# Mutations in a nanobody designed against elongation factor 1-beta

## The starting design

The starting design is a 122-residue nanobody (VHH) modeled against elongation factor 1-beta from Methanococcus maripaludis. All three of its binding loops, CDR1 to CDR3, meet a surface that mixes acidic and hydrophobic side chains.

Target sequence: MATVIAKVKVMPTSPEVDKESLKATLKELVENNDAKCRGVSDEPLAFGLYTVFVMVEMEEKEGGMDPIEEAMNALENVESAEVVELSLV

Starting nanobody: QVQLQESGGGLVQAGDSLRLSCTTSGSTLGFPRMGWFRQAPGEEREFGASISRSGRTNYADSVKGRFTISRDNAKNTVYLQMNSLKAEDTAVYYCAASNLLDGFTLGTVNYWGQGTQVTVSS

Computed backbone of the complex, before any changes:
């Protein structure tokens, strides 16, 4: 089975969402879903908004990133989460 | 080995509908963006439609309002519903998948299907 790295772009619901709390939640979520969190970063966007990027390492398996992406999108403080890049390692 | 397999092509008359399907094998990860290009005889392969994992769509101007792309991530399948077909829609339709969400172009597509012929007679 091949190792895959997925880059997930996460948008908070507002600029007031605590950045470090969100990053910690996302890391825990990934690790609770049979994957390794390779890193969580954030970038300023505009007008106080920020974007969080989560680097997810996992073995290729049925369902792929669907459980993780779905779980991230279900979080209260997440406006959207989407995989923006896949890489095979 | 990732493989994209198209189905649903054929010969139809102008005004008819067809539904194309593209199923992915050899990978269980849903590609960030999948879609369809088409190539008429003697022309370059051109963008038709694309869809992200979350369902966000983009269409070429020539097919907007007539074609609808959809995606079933659980089945690793992308569909193209083609309504109100015209003779100028005659082409080989290629399923395409990209490892990148943005930049769905001939240069950024990572995997191509073998193509399915759609022929629209007047």
């Amino acid at each position: 089975m091949a190792t895959v790295i997925a880059k997930v772009k996460v948008m908070p619901t507002s600029p007031e969402v605590d950045k470090e709390s969100l990053k910690a939640t996302l890391k825990e979520l990934v690790e609770n879903n049979d994957a390794k969190c390779r890193g969580v970063s954030d970038e300023p966007l505009a007008f106080g908004l920020y974007t969080v990027f989560v680097m997810v390492e996992m073995e290729e398996k049925e369902g792929g990133m669907d459980p993780i992406e779905e779980a991230m999108n279900a979080l209260e403080n997440v406006e959207s989460a989407e995989v923006v890049e896949l890489s095979l390692v | 080995q990732v493989q994209l397999q198209e189905s649903g092509g054929g010969l139809v008359q102008a005004g008819d509908s067809l539904r194309l399907s593209c199923t992915t094998s050899g990978s269980t990860l849903g590609f960030p963006r999948m879609g369809w290009f088409r190539q008429a005889p003697g022309e370059e392969r051109e963008f038709g439609a694309s869809i992200s994992r979350s369902g966000r769509t983009n269409y070429a101007d020539s097919v907007k309002g007539r074609f609808t792309i959809s995606r079933d991530n659980a089945k690793n399948t992308v569909y193209l519903q083609m309504n109100s077909l015209k003779a100028e829609d005659t082409a080989v339709y290629y399923c395409a998948a990209s490892n990148l969400l943005d930049g769905f172009t001939l240069g950024t597509v990572n995997y191509w299907g073998q193509g399915t012929q759609v022929t629209v007679s007047s």

Residues are numbered sequentially along each chain, not by an antibody scheme. In CDR1, S27 and T28 engage the target's E60–E62 loop, while L29 and P32 rest against strand residues including the target's L86. In CDR2, R53 forms salt bridges with the target's D66 and E69, and R56 pairs with its E82. CDR3 residues N99, L100 and L101 run along the target's V84–L86 strand, joined to it by backbone hydrogen bonds.

All structures and binding effects described here are computed, and none has been tested by experiment. Each round makes one mutation in the baseline, the best nanobody so far, and is judged against it.

## R to N at position 53

Changing R to N at position 53 in CDR2 lowers predicted affinity. Asparagine still reaches the target's helical residues D66 and E69, but hydrogen bonds replace the salt bridges, and contact with the target's V83 disappears. The small amide apparently does not make up for what arginine provides, so R53 stays.

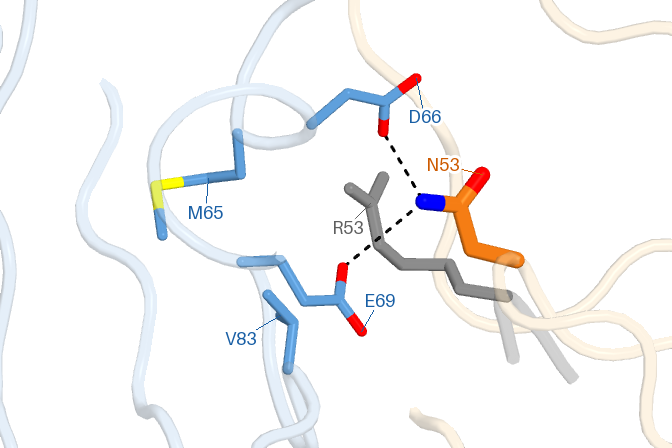
R to N at position 53, with the old side chain in gray, the new one in orange and target residues D66, E69 and V83 in blue. Throughout, dashed lines are the polar contacts of just the one model drawn; a bond that most other predictions lack is treated as absent in the text.

## P to A at position 32

With P to A at position 32 in CDR1, the nanobody is predicted to bind worse. Proline lies against the target's V83, E85 and L86, whereas alanine cannot be placed reliably. Proline's ring may both supply contact surface and restrain the loop.

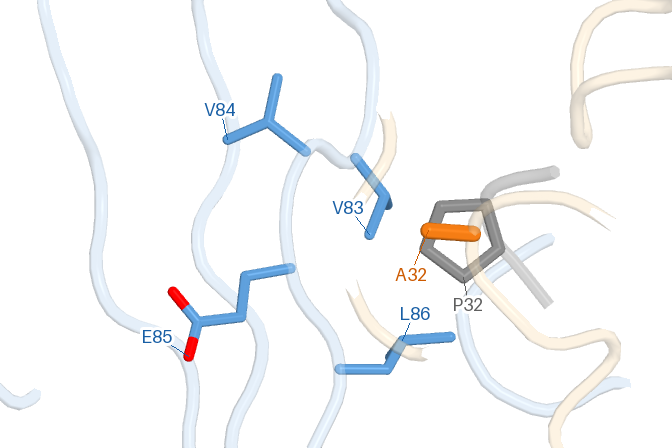
P to A at position 32, beside target residues V83, E85 and L86.

## L to G at position 29

Predicted affinity also falls for L to G at position 29 in CDR1. Leucine touches the target's V4, E60 and L86, and the model leaves glycine's position uncertain. Removing the side chain plausibly uncovers hydrophobic surface and makes the loop more flexible.

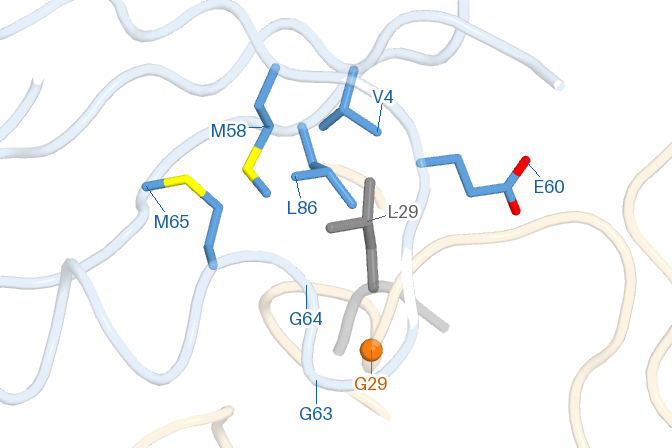
L to G at position 29, with target residues V4, E60 and L86.

## R to Y at position 53

The mutation R to Y at position 53 is predicted to bind far worse. Tyrosine has no dependable placement to compare with arginine's contacts to the target's D66, E69 and V83. Its large, rigid ring may be hard to accommodate beside the acidic helix.

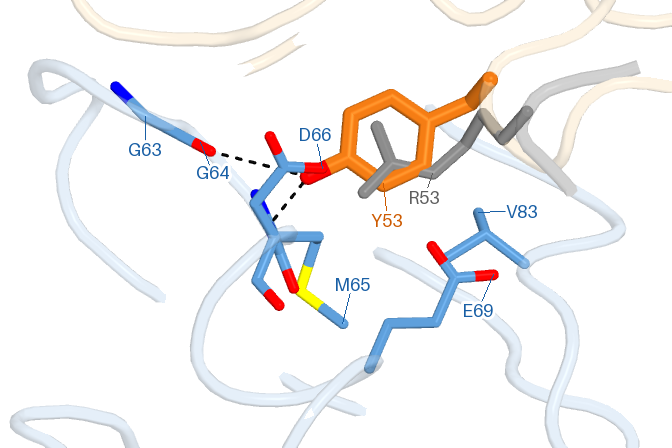
R to Y at position 53, near target residues D66, E69 and V83.

## L to F at position 101

In CDR3, L to F at position 101 gives lower predicted affinity. Leucine sits against the target's E82 and V84, and its backbone hydrogen-bonds to that of V84. Phenylalanine's contacts are unresolved, but the result suggests that hydrophobicity alone is insufficient and that shape matters.

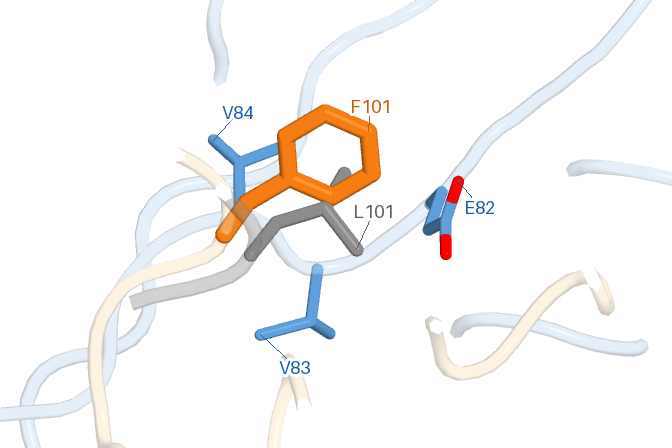
L to F at position 101, alongside target residues E82, V83 and V84.

## S to Q at position 54

With S to Q at position 54 in CDR2, the design is predicted to bind better. Serine only grazes the target's E82. Glutamine lies against that residue and hydrogen-bonds to the target's E69 and the backbone of A81. Its longer reach, linking helix and strand, appears to outweigh the loss of contact between binder R53 and target V83. Q54 enters the baseline.

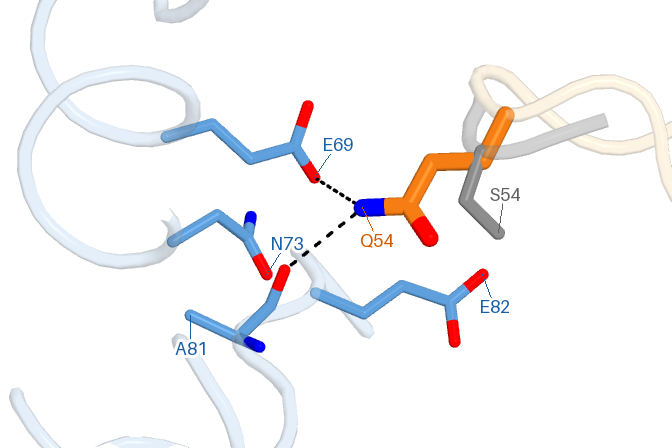
S to Q at position 54, with target residues E69, A81 and E82.

## N to L at position 99

Predicted affinity rises with N to L at position 99 in CDR3, and L99 is carried forward. Both residues touch the target's L86 and share a backbone hydrogen bond with it, so the contacts alone do not explain the gain. A nonpolar leucine is probably a better neighbor for L86 than a polar amide, which is costly to remove from water.

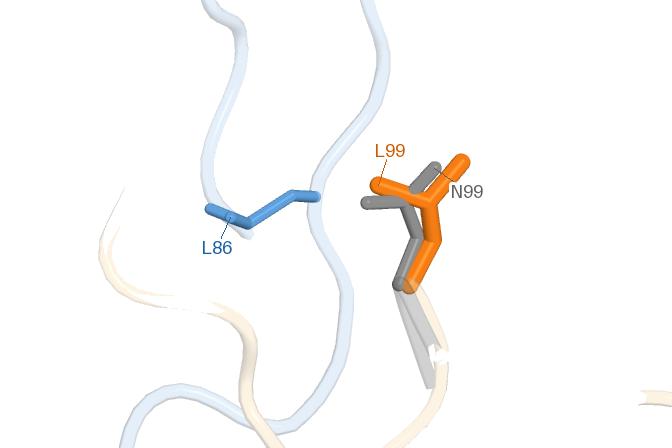
N to L at position 99, next to target residue L86.

## Q to Y at position 54

Changing Q to Y at position 54 sharply lowers predicted affinity. Glutamine contacts the target's E69 and E82 and hydrogen-bonds to E69 and the A81 backbone, while tyrosine's placement is uncertain. A stiff aromatic side chain probably cannot reproduce the flexible amide's fit.

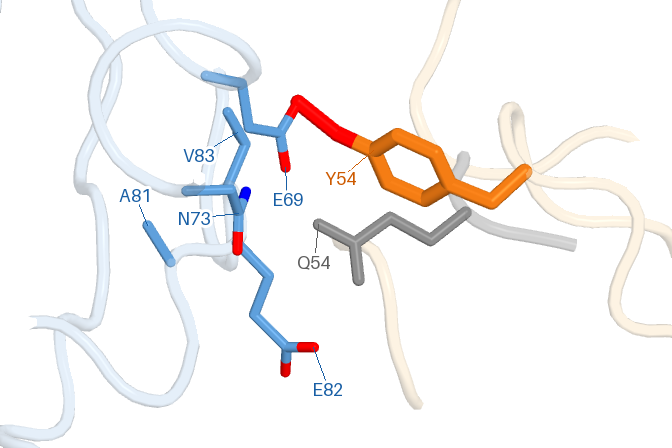
Q to Y at position 54, among target residues E69, N73, A81 and E82.

## S to N at position 52

In CDR2, S to N at position 52 leaves predicted affinity about the same. Asparagine turns a marginal contact with the target's E82 into a hydrogen bond, but the binder's Q54 stops resting against E82. The gain and loss may cancel, and the baseline keeps S52.

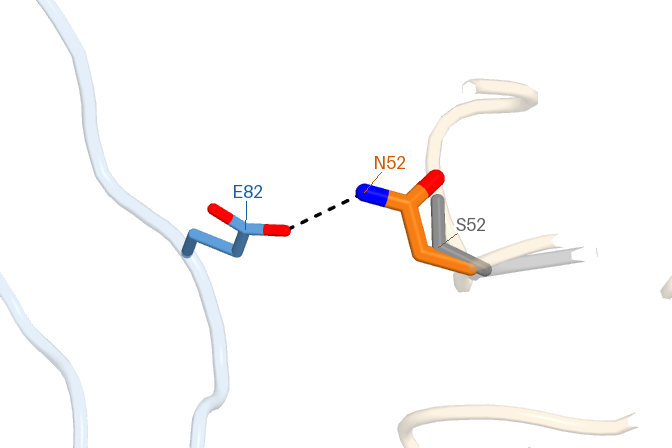
S to N at position 52, beside target residue E82.

## R to H at position 53

The nanobody with R to H at position 53 is predicted to bind better and becomes the baseline. In the preceding baseline, arginine forms salt bridges with the target's D66 and E69 and again touches V83. Histidine makes only a hydrogen bond to D66, so the contacts do not account for the improvement. Its compact polar ring may suit this space better than asparagine or tyrosine, although those were tried before Q54 and L99 were present.

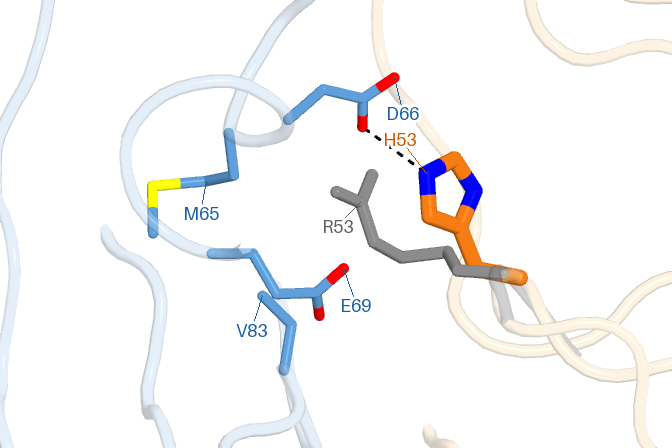
R to H at position 53, with target residues D66, E69 and V83.

## L to I at position 29

Predicted affinity is essentially unchanged by L to I at position 29. In the current baseline, leucine contacts the target's V4, L86 and L88, and isoleucine keeps L86 and L88 while trading V4 for E60. Either aliphatic side chain seems able to cover this patch. L29 is retained.

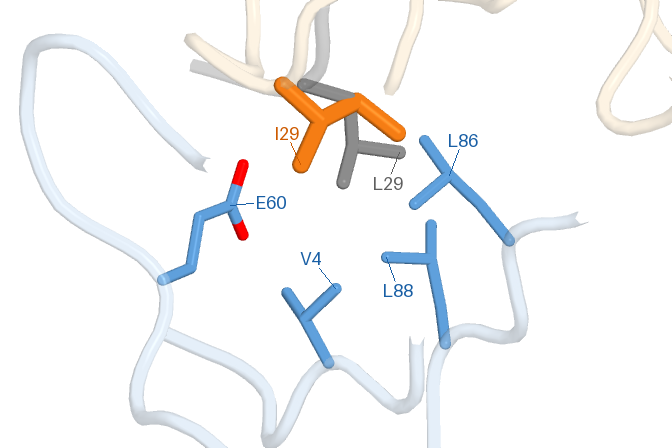
L to I at position 29, among target residues V4, E60, L86 and L88.

## S to N at position 27

With S to N at position 27 in CDR1, predicted affinity is much lower. Serine hydrogen-bonds to the target's E60, which asparagine hardly contacts. Although both can donate hydrogen bonds, the short hydroxyl appears to have the geometry this site needs.

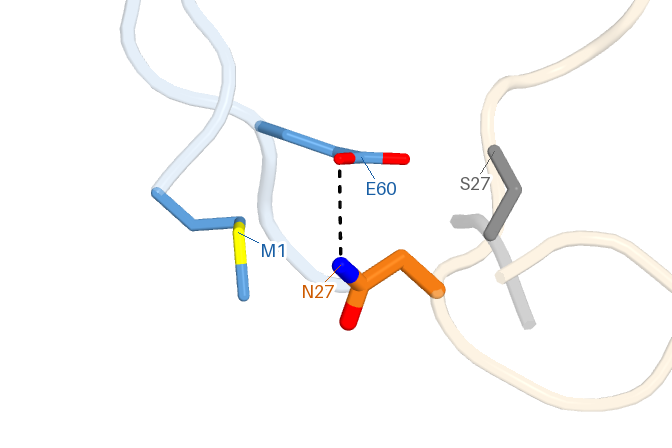
S to N at position 27, near target residues M1 and E60.

## Q to R at position 54

The design carrying Q to R at position 54 is predicted to bind worse. Glutamine now rests against the target's E69 and E82, hydrogen-bonding only to the A81 backbone. Arginine keeps the side-chain contacts but loses that bond. It forms no salt bridge with either glutamate, so its positive charge seems to offer little compensation.

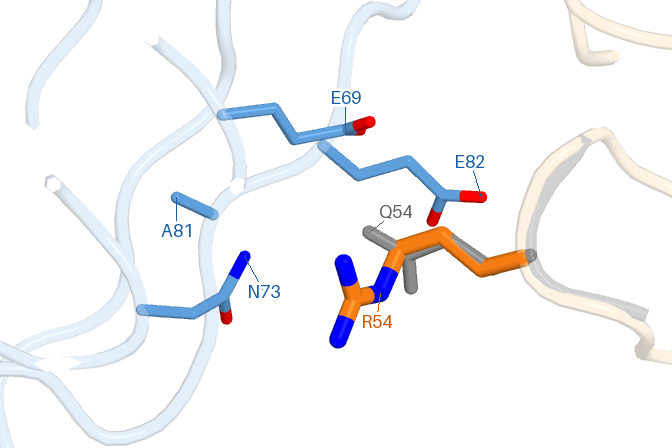
Q to R at position 54, with target residues E69, A81 and E82.

## L to Y at position 101

A large drop in predicted affinity follows L to Y at position 101. Tyrosine preserves leucine's contacts with the target's E82 and V84, including the backbone hydrogen bond, so these do not explain the drop. Together with phenylalanine, it suggests that aromatic rings fit this site poorly.

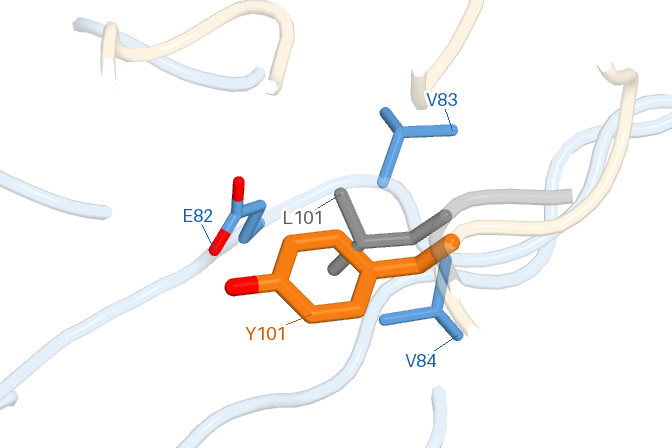
L to Y at position 101, alongside target residues E82, V83 and V84.

## G to F at position 30

Changing G to F at position 30 in CDR1 lowers predicted affinity. Glycine just brushes the target's L86, whereas phenylalanine reaches its G63 and D66. The added contact may come at a price, perhaps from restricting the loop or placing a nonpolar ring against an acidic group.

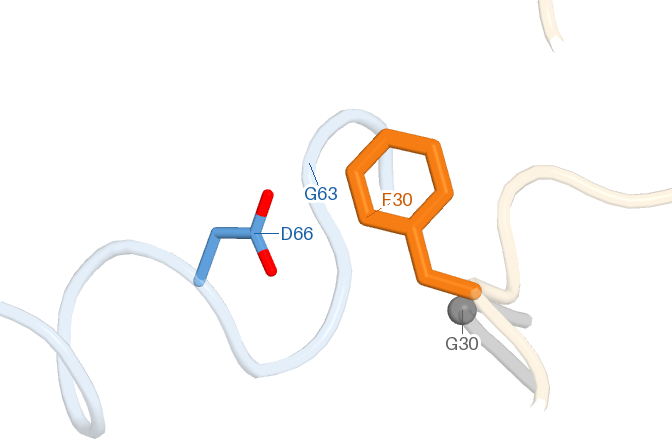
G to F at position 30, beside target residues G63 and D66.

## Q to I at position 54

With Q to I at position 54, the nanobody is predicted to bind far worse. Isoleucine still touches the target's E82 but loses both the E69 contact and the hydrogen bond to A81. It is shorter and has no polar tip, which supports the inference that this position rewards reach combined with a suitably placed hydrogen-bonding group.

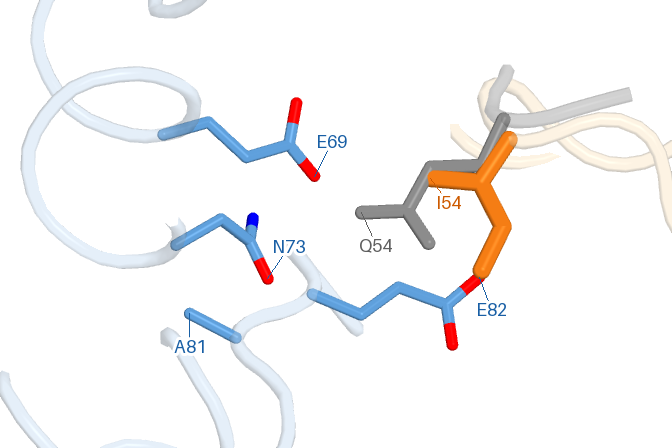
Q to I at position 54, near target residues E69, A81 and E82.

## L to N at position 99

The reversion L to N at position 99 has lower predicted affinity. Contact with the target's L86 and the backbone hydrogen bond again persist. Leucine's advantage therefore holds with H53 in the binder, consistent with a preference for nonpolar surface here.

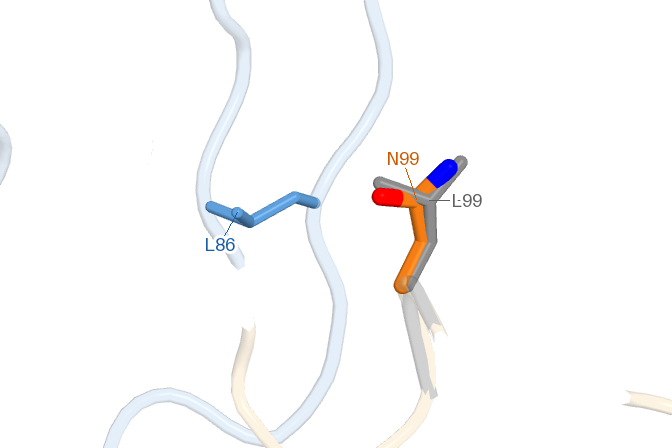
L to N at position 99, next to target residue L86.

## T to A at position 28

Predicted affinity declines with T to A at position 28 in CDR1. Alanine keeps the hydrogen bond from its backbone to the target's E60 and still touches K61. It loses threonine's hydrogen bond to the K61 backbone and its contact with E62, which probably loosens the hold on this target loop.

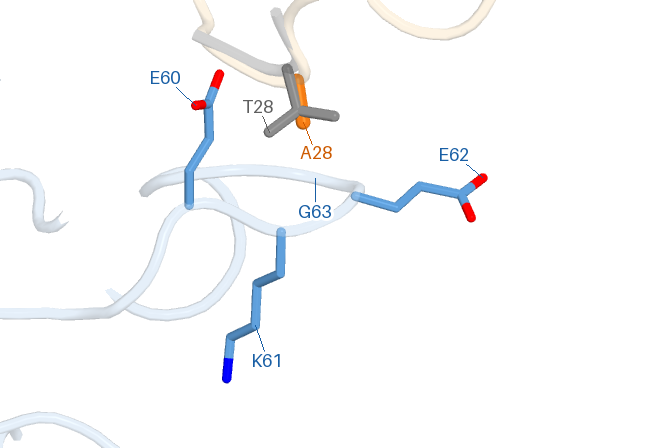
T to A at position 28, with target residues E60, K61 and E62.

## L to I at position 99

The variant with L to I at position 99 is predicted to bind much worse. Leucine lies against the target's L86 and pairs with its backbone, but isoleucine cannot be positioned with confidence. Isoleucine branches closer to the main chain, which may disturb that pairing despite its similar size and hydrophobicity.

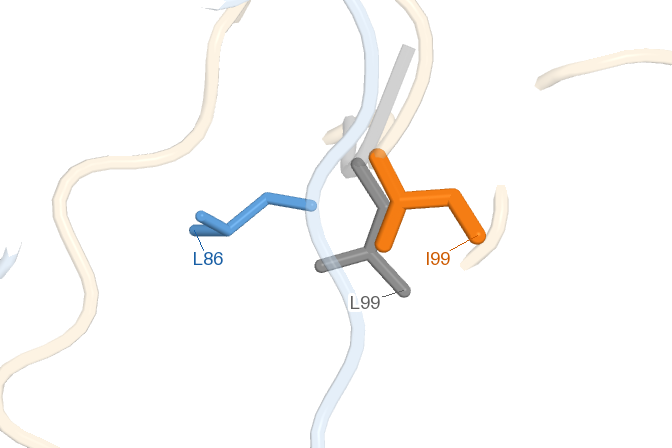
L to I at position 99, beside target residue L86.

## The resulting design

The best design combines R to H at position 53, S to Q at position 54 and N to L at position 99. It is predicted to bind far better than the starting nanobody, and its interface is modeled with confidence.

Final nanobody: QVQLQESGGGLVQAGDSLRLSCTTSGSTLGFPRMGWFRQAPGEEREFGASISHQGRTNYADSVKGRFTISRDNAKNTVYLQMNSLKAEDTAVYYCAASLLLDGFTLGTVNYWGQGTQVTVSS

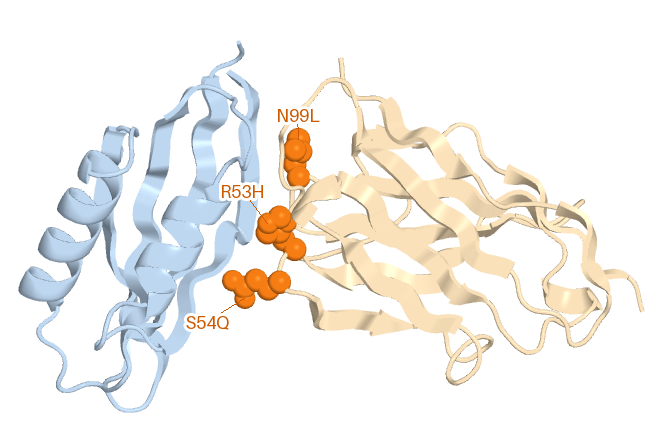
The final complex, with the target in pale blue, the binder in pale orange and its mutated side chains H53, Q54 and L99 as orange spheres.

## What the target wants from a binder

Along the target's V84–L86 strand, the predictions favor backbone pairing with CDR3, supported by leucine at binder positions 99 and 101. Between them, L100 rests on the target's E85. Shape appears to matter as much as hydrophobicity, since isoleucine and asparagine are both disfavored at 99, as are phenylalanine and tyrosine at 101.

In CDR1, the predictions favor small hydroxyl side chains, S27 and T28, for hydrogen bonding to the target's E60–E62 loop. Leucine or isoleucine at 29 and proline at 32 cover the area around the target's L86. Asparagine at 27, phenylalanine at 30 and trimmed side chains at 28, 29 or 32 are best avoided.

In CDR2, well-fitted polar groups appear to count for more than positive charge alone, even against an acidic surface. Histidine is preferred at 53, bonding to the target's D66, and glutamine at 54, reaching the target's A81 backbone. The binder's R56 keeps its salt bridge with the target's E82 but was never varied. The predictions argue against asparagine at 53 and arginine at 54, and more strongly against isoleucine at 54 or tyrosine at either position.